The target was a PemK/MazF family toxin from a type II toxin-antitoxin system of the Terrabacteria group, possibly a single domain of the protein. Its site spanned exposed strands, neighboring loops and a largely hydrophobic face of the C-terminal helix.

Target sequence: MKPSDIVLIRFPQADLKSGKLRPALIIAISPSRHRDLLLALISSRLHQATLGFDKIINTSDSDYITTGLKVASLIRLGRLTSVESSVINARLANISPERLIRIKNLLINWLRK

Starting design, a 67-residue minibinder: ASLFELVLDFLERFLDGRPPDSDPRYVLFFSIDPDGRRIVAIVDYRSFRPLGRREYREFRRRLEEAA

Backbone model:
């Protein structure tokens, strides 16, 4: 598994009930012996996007085919988790390296405001 | 430093490739409100329940040590 991979994982719901299996983007991997992953939720509910923050993967985007996603999807940069790599249920596909760089830069800029 | 600031530092270090060592018991979900610049929720990912008081103190302690 590498940064840019799309994986299946359980994310908690907003009301803190049991999480469903959801696609998630691996943003970063810790080099530590635990190999923690930083993940962002991927959602098909495009209306949940925070403009200027969340990123949409459109079906017309050049890297859409490699994502394996069935519909246009939203990368929710406000829904993050840090998990041990052993909790990943499956690897689906990936986004482009160029898209990953843009996502990481946006998060870093937000964190440093 | 506030808990918010510690979590932001943890995330920044992660993105810079310098995350602190983690304990699997502290694998957490963060819900961020970018407009309010706040952490909305911290949840134990494995149980999907809010952290108990002891778990919360351990989480803060490790974040503070990592900073």
């Amino acid at each position: 598994m590498k940064p840019s991979d799309i994986v299946l994982i359980r994310f908690p719901q907003a009301d803190l009930k049991s999480g469903k299996l959801r696609p998630a983007l691996i943003i970063a991997i810790s080099p530590s012996r635990h190999r923690d992953l930083l993940l962002a939720l991927i959602s098909s509910r495009l209306h949940q996007a925070t403009l200027g923050f969340d990123k949409i993967i459109n079906t017309s985007d050049s890297d859409y085919i490699t994502t394996g996603l069935k519909v246009a999807s939203l990368i929710r940069l406000g829904r993050l988790t840090s998990v041990e790599s052993s909790v990943i249920n499956a690897r689906l596909a990936n986004i482009s390296p160029e898209r990953l760089i843009r996502i990481k830069n946006l998060l870093i800029n937000w964190l440093r405001k | 430093a506030s808990l918010f600031e510690l979590v932001l530092d943890f995330l920044e270090r992660f993105l810079d490739g310098r995350p602190p060592d983690s304990d699997p018991r502290y694998v957490l979900f963060f819900s961020i409100d970018p407009d309010g610049r706040r952490i909305v929720a911290i949840v134990d990912y494995r149980s999907f329940r809010p952290l108990g008081r002891r778990e919360y103190r351990e989480f803060r302690r490790r974040l503070e040590e990592a900073a």

All structures and outcomes were computed, not measured. Each step was compared with the parent sequence, the best design up to that point, which stayed in place unless an edit was carried forward.

In step 1, for the p.Arg18Glu/p.Asp44Glu variant, the predicted strength of binding shrank sharply. Neither binder position had held a steady contact with the target, yet the variant could not be docked reliably. The contacts did not explain the loss.

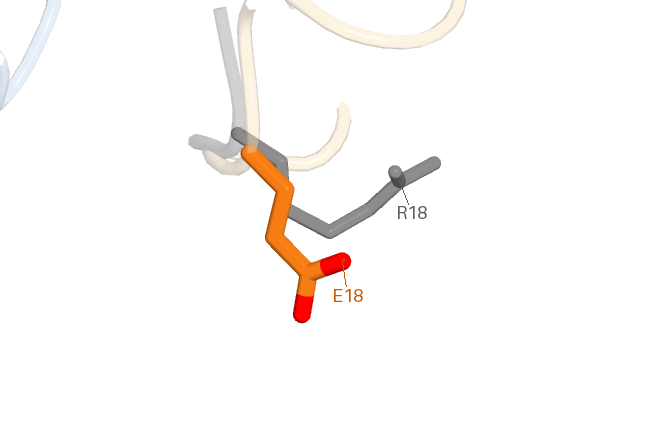
The p.Arg18Glu site, with no target residue near enough to draw; close-ups show old side chains in gray, new ones in orange and target residues in blue. The close-ups each come from a single predicted structure, whose polar contacts are dashed; only those that persist from model to model count as bonds in the text.

Step 2, p.Asp16Val/p.Asp21His, probably gave a much better binder. Binder Asp16 had lacked a stable partner, whereas Val16 packed against target Ile108, plausibly because a nonpolar side chain suited that helix face better than a carboxylate. His21 gave up a faint contact with target Ser32, which binder Pro20 and Asp23 now engaged. Neither edit could be credited alone, and both were carried forward.

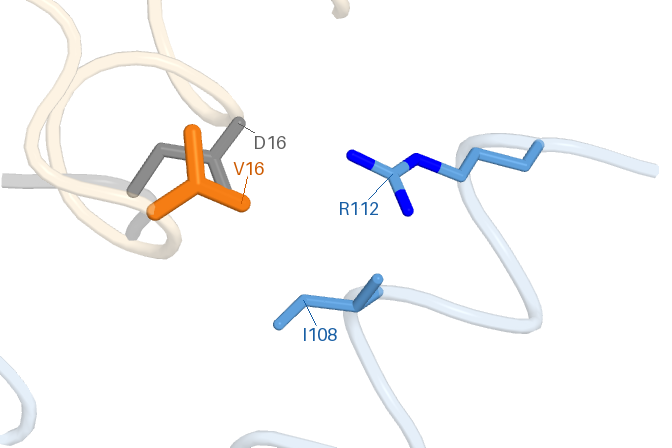
The p.Asp16Val edit with target Ile108 and Arg112.

In step 3, variant p.Pro19Met/p.Arg25Asn behaved in the model as a severely compromised binder. Binder Arg25 had formed salt bridges with target Asp36 and Glu84 and a hydrogen bond to the His34 backbone. The shorter, neutral Asn25 kept none of these, a likely cost, although Met19 also lost the marginal contact of proline with target Pro31.

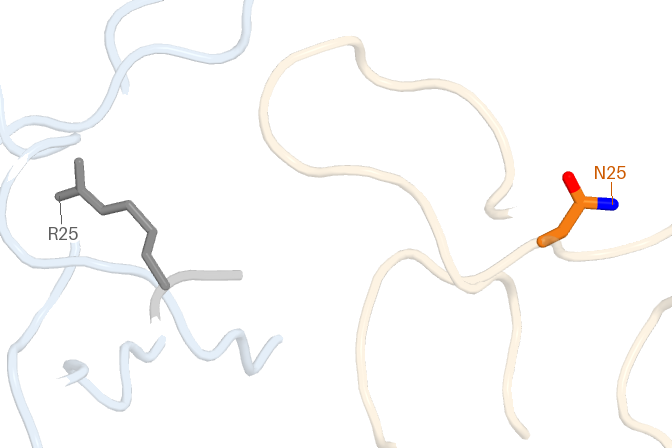
The p.Arg25Asn edit, with the old binder laid onto the new pose and no target residue near enough to draw.

Step 4 examined p.Ser22Leu, which diminished predicted binding. Binder Ser22 had no steady contact in the parent sequence, and Leu22 only grazed target Asp36. The surrounding loop appeared to rearrange, gaining contacts with target Ser30, Pro31 and His34 but losing those of binder Pro20 and Asp23 with target Ser32.

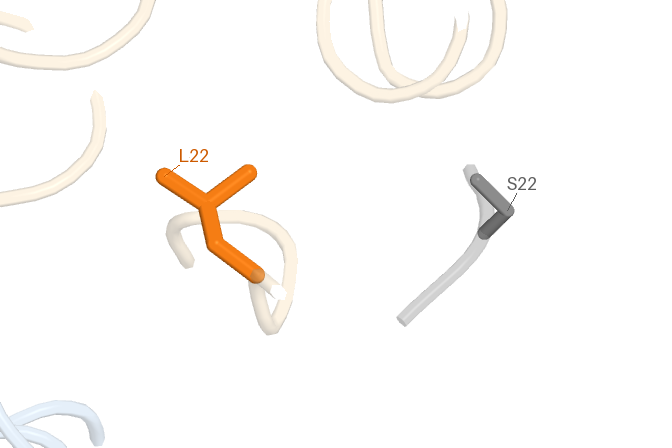
The p.Ser22Leu edit, with the old binder laid onto the new pose and no target residue near enough to draw.

With p.Phe10Leu/p.Leu11Met in step 5, modelled binding dropped steeply. In the binder's first helix, Phe10 had rested on target Ser82, and Leu11 on target Leu38, Leu80 and Leu111. The variant had no dependable pose, suggesting that this surface required particular shapes as well as hydrophobicity.

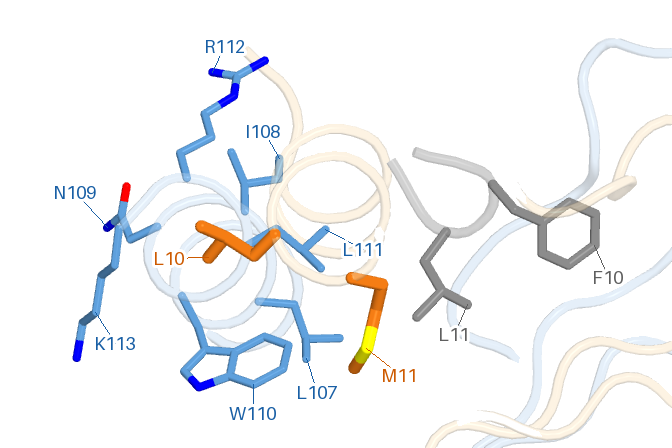
The p.Phe10Leu/p.Leu11Met variant laid onto the earlier pose, with target residues Leu107 through Lys113.

In step 6, p.Arg18Glu/p.Tyr45Gly was expected to weaken binding greatly. Binder Tyr45 had covered target Ile9, Val83 and Val87 and hydrogen-bonded to the Arg10 backbone, all of which glycine forfeited. Binder position 18 brushed target Pro31 before and after. The missing ring was the more evident explanation, but Glu18 had also been part of the loss in step 1.

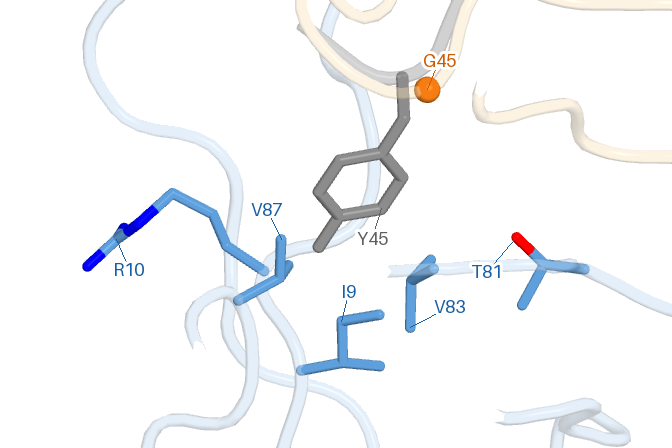
The p.Tyr45Gly edit with target Ile9, Arg10, Val83 and Val87.

For the p.Gly17Tyr/p.Phe48Trp variant of step 7, computed binding strength fell markedly. Binder Gly17 had lain just within reach of target Pro31, and binder Phe48 had packed against target Arg10, Pro12, Ser18 and Gly19. No convincing complex emerged; either larger side chain may have been hard to accommodate.

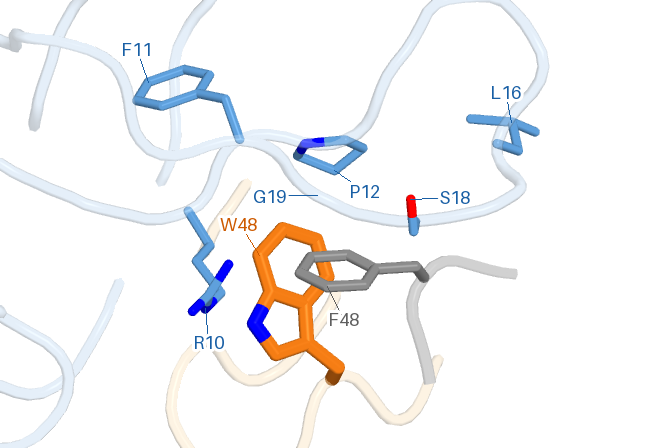
The p.Phe48Trp edit laid onto the earlier pose, with target Arg10, Pro12, Ser18 and Gly19.

Step 8, p.Leu15Val/p.Phe30Tyr, probably gave a much worse binder. Binder Leu15 had reached target Leu107 and Ile108, while binder Phe30 paired backbone to backbone with target Leu80. The variant's placement was uncertain. Valine is shorter and less suited to helices, and the tyrosine hydroxyl may have lacked a partner, but these possibilities were not separated.

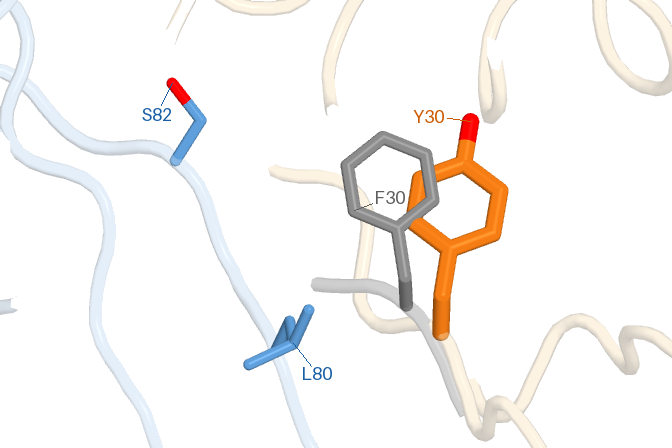
The p.Phe30Tyr edit with target Leu80 and Ser82.

In step 9, variant p.Leu8Tyr/p.Arg18Phe was modelled as a heavily compromised binder. Binder Leu8 had fitted against target Trp110 and Leu111, whereas Arg18 scarcely met target Pro31. No reliable pose was found. A bulky ring may have crowded the Leu8 site, though the edit at position 18 could also have been responsible.

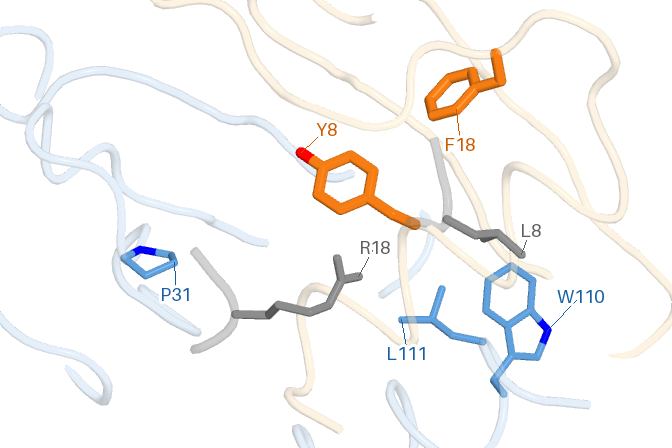
The p.Leu8Tyr/p.Arg18Phe variant laid onto the earlier pose, with target Pro31, Trp110 and Leu111.

Step 10 examined p.Leu11Ala/p.Tyr45Trp, which strongly diminished predicted binding. The variant could not be placed with confidence. Alanine was presumably too small for the space among target Leu38, Leu80 and Leu111, and tryptophan lacked the hydroxyl with which binder Tyr45 probably bonded to the target Arg10 backbone.

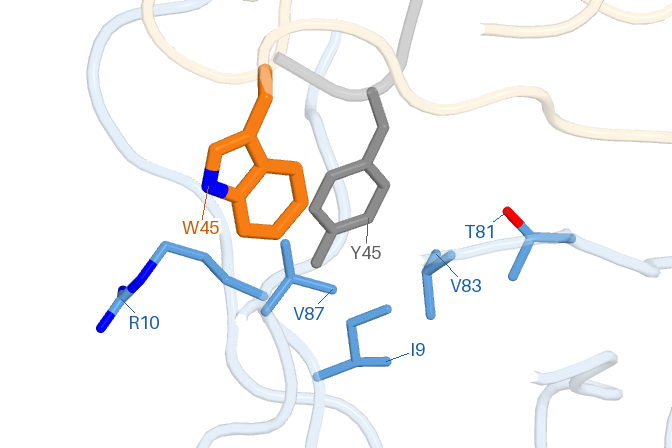
The p.Tyr45Trp edit with target Ile9, Arg10, Val83 and Val87.

With p.Phe14Met/p.Pro20Gly in step 11, modelled binding dropped a long way. Binder Phe14 had occupied a pocket lined by target Ala28, Ile29, Ser30, Asp36, Leu37, Leu38 and Ser82, and binder Pro20 had touched target Ser32. Both edits traded a ring for flexibility, which may explain why no trustworthy pose remained.

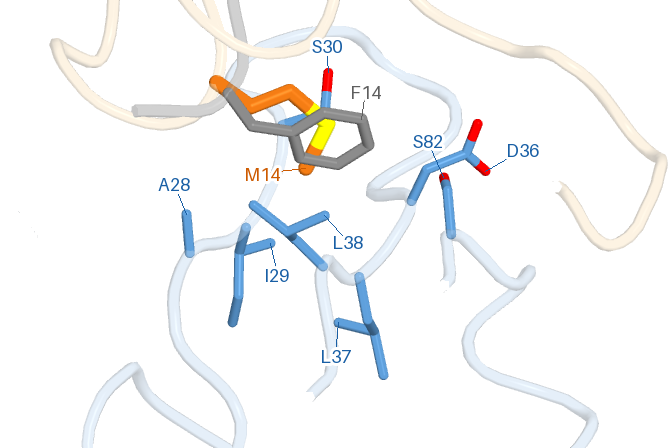
The p.Phe14Met edit with target Ala28, Ile29, Ser30, Leu37 and Leu38.

In step 12, p.Pro34Trp/p.Phe48Ser was expected to weaken binding. Binder Trp34 kept proline's packing with target Phe53 and Trp110 and reached Leu77 and Leu107, but lost Thr50 and the hydrogen bond to Trp110. Binder Ser48 bonded to the backbone of target Pro12 while releasing Arg10, Ser18 and Gly19. The new contacts apparently did not make up for those surrendered.

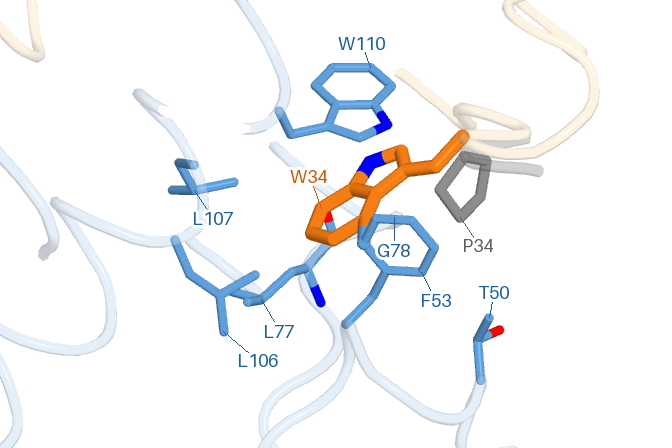
The p.Pro34Trp edit with target Thr50, Phe53, Leu77, Leu107 and Trp110.

For the p.Val27Ala variant of step 13, the predicted strength of binding grew. Binder Val27 had packed against target Val83, whereas Ala27 only skimmed Ser82 and Val83. Added contact thus did not explain the gain; a smaller side chain may have let the paired strands settle more comfortably. The edit was carried forward.

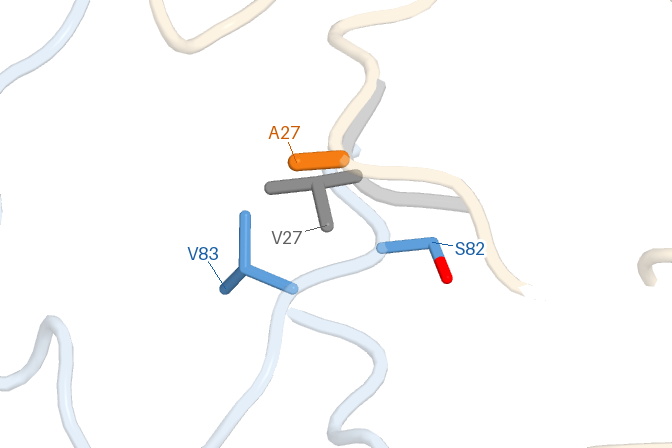
The p.Val27Ala edit with target Ser82 and Val83.

Step 14, p.Phe14Leu, probably gave a far worse binder. Of the target pocket that binder Phe14 had filled, Leu14 retained only Ser30. Binder Phe4, Phe10 and Leu11 also lost contacts, with target Trp110, Ser82 and Leu111 respectively. This single edit suggested that the aromatic ring helped seat the whole helix.

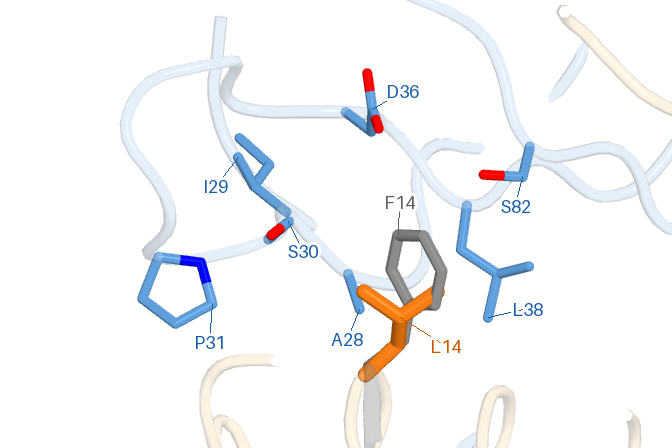
The p.Phe14Leu edit with target Ala28, Ile29, Ser30, Leu38 and Ser82.

In step 15, variant p.Phe10His/p.Leu28Ile behaved computationally as a badly compromised binder. Binder His10 replaced packing on target Ser82 with a hydrogen bond. Binder Ile28 preserved the backbone pairing with that serine and added a bond to target Thr81. These polar gains apparently did not suffice, and the binder loop lost its contacts with target Ser32.

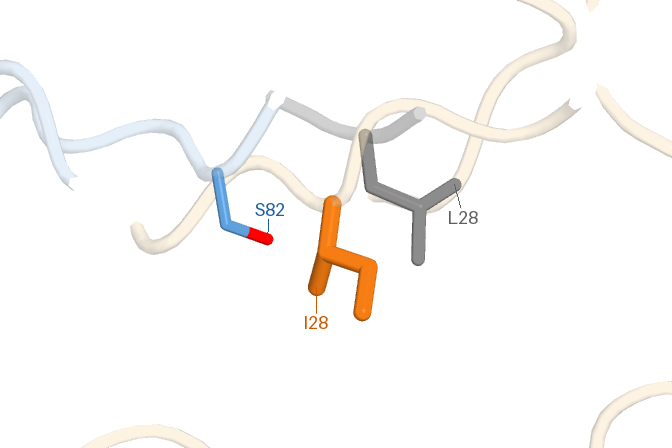
The p.Leu28Ile edit with target Ser82.

Step 16 examined p.Phe10His/p.Ser31Glu, which greatly diminished predicted binding. Binder Glu31 lay against target Arg79, as serine had, without forming a salt bridge. His10 again bonded to target Ser82, and the Ser32 contacts again disappeared. The repetition implicated histidine as a poor substitute for the nonpolar ring, although it was never tested alone.

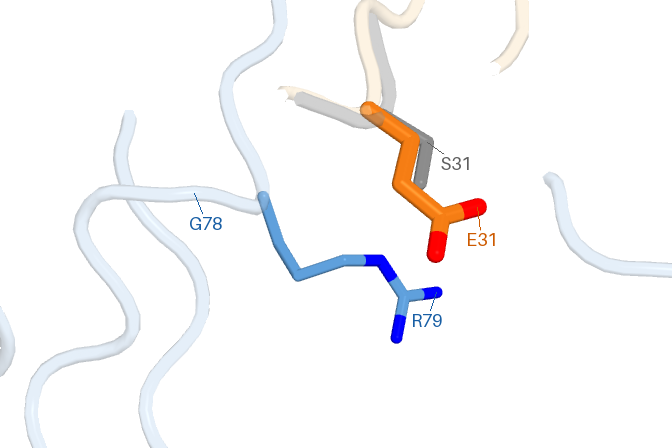
The p.Ser31Glu edit with target Gly78 and Arg79.

With p.Leu28Ile/p.Asp35Glu in step 17, modelled binding rose. Binder Ile28, whose branched side chain favors strands, kept the backbone pairing with target Ser82. The longer Glu35 packed against target Thr50, which aspartate had hardly reached, and binder Asp23 gained contact with target Arg33. Both edits were carried forward, their separate contributions unknown. The result further pointed to His10 as the problem in step 15.

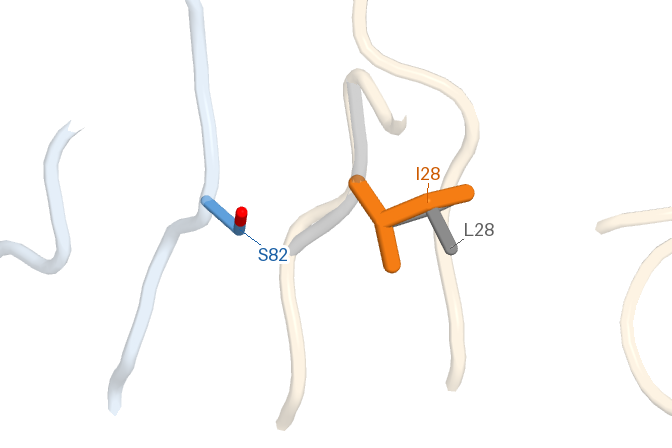
The p.Leu28Ile edit with target Ser82.

In step 18, p.Glu12Tyr/p.Phe14Leu was expected to weaken binding substantially. Tyrosine removed the charge behind the salt bridge from binder Glu12 to target Arg112, and no credible pose was obtained. Because Leu14 had been damaging by itself, the cost of losing that bridge could not be judged.

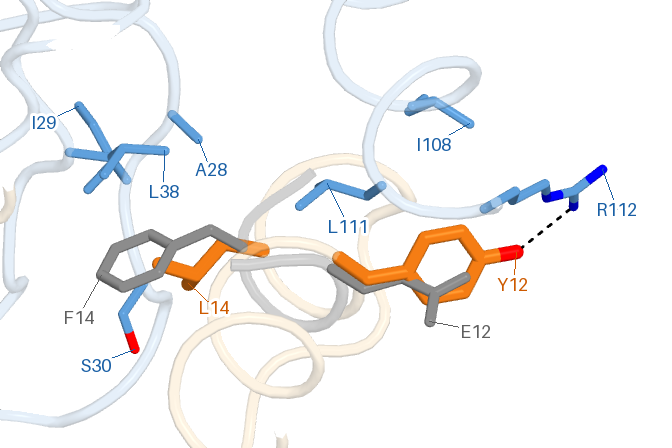
The p.Glu12Tyr/p.Phe14Leu edits with target Ala28, Ile29, Ser30, Leu38 and Arg112.

The best design came from step 17 and carried p.Asp16Val/p.Asp21His/p.Val27Ala/p.Leu28Ile/p.Asp35Glu. It was predicted to bind far better than the start, with a confidently modelled interface.

Final sequence: ASLFELVLDFLERFLVGRPPHSDPRYAIFFSIDPEGRRIVAIVDYRSFRPLGRREYREFRRRLEEAA

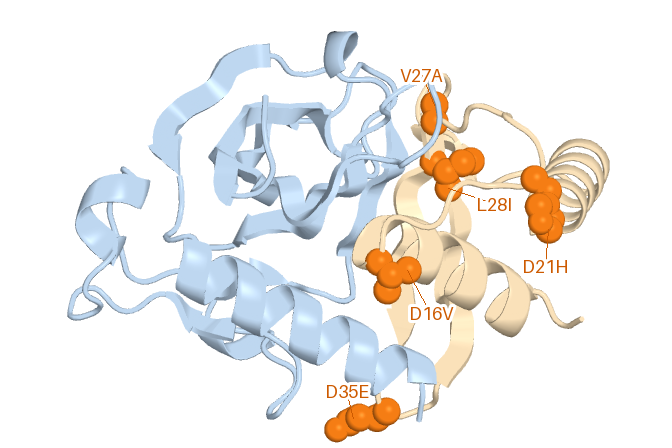
The final complex, with the target in pale blue, the binder in pale orange and side chains that differ from the start as orange spheres.

Overall, the predictions favored a hydrophobic binder helix beside a strand whose residues 28, 30 and 32 paired with the backbone of target Ser82, Leu80 and Gly78. The clearest requirement was binder Phe14, in the pocket around target Ala28 and Leu38, and the clearest single gain came from a small residue at binder position 27.

Evidence from paired edits also favored keeping binder Leu8, Leu11 and Leu15 against the target's C-terminal helix, Phe10 over target Ser82, Tyr45 on target Ile9 and Val87, and Phe48 near target Pro12. Binder Arg25 complemented the acidic target Asp36 and Glu84. Val16 with His21, and Ile28 with Glu35, were favored as pairs, although the packing of Val16 on target Ile108 did not persist in the final model.

The predictions argued against leucine at binder positions 14 and 22 and, less directly, against histidine at position 10, replacing Arg18, or resizing the hydrophobic side chains already fitted to the target.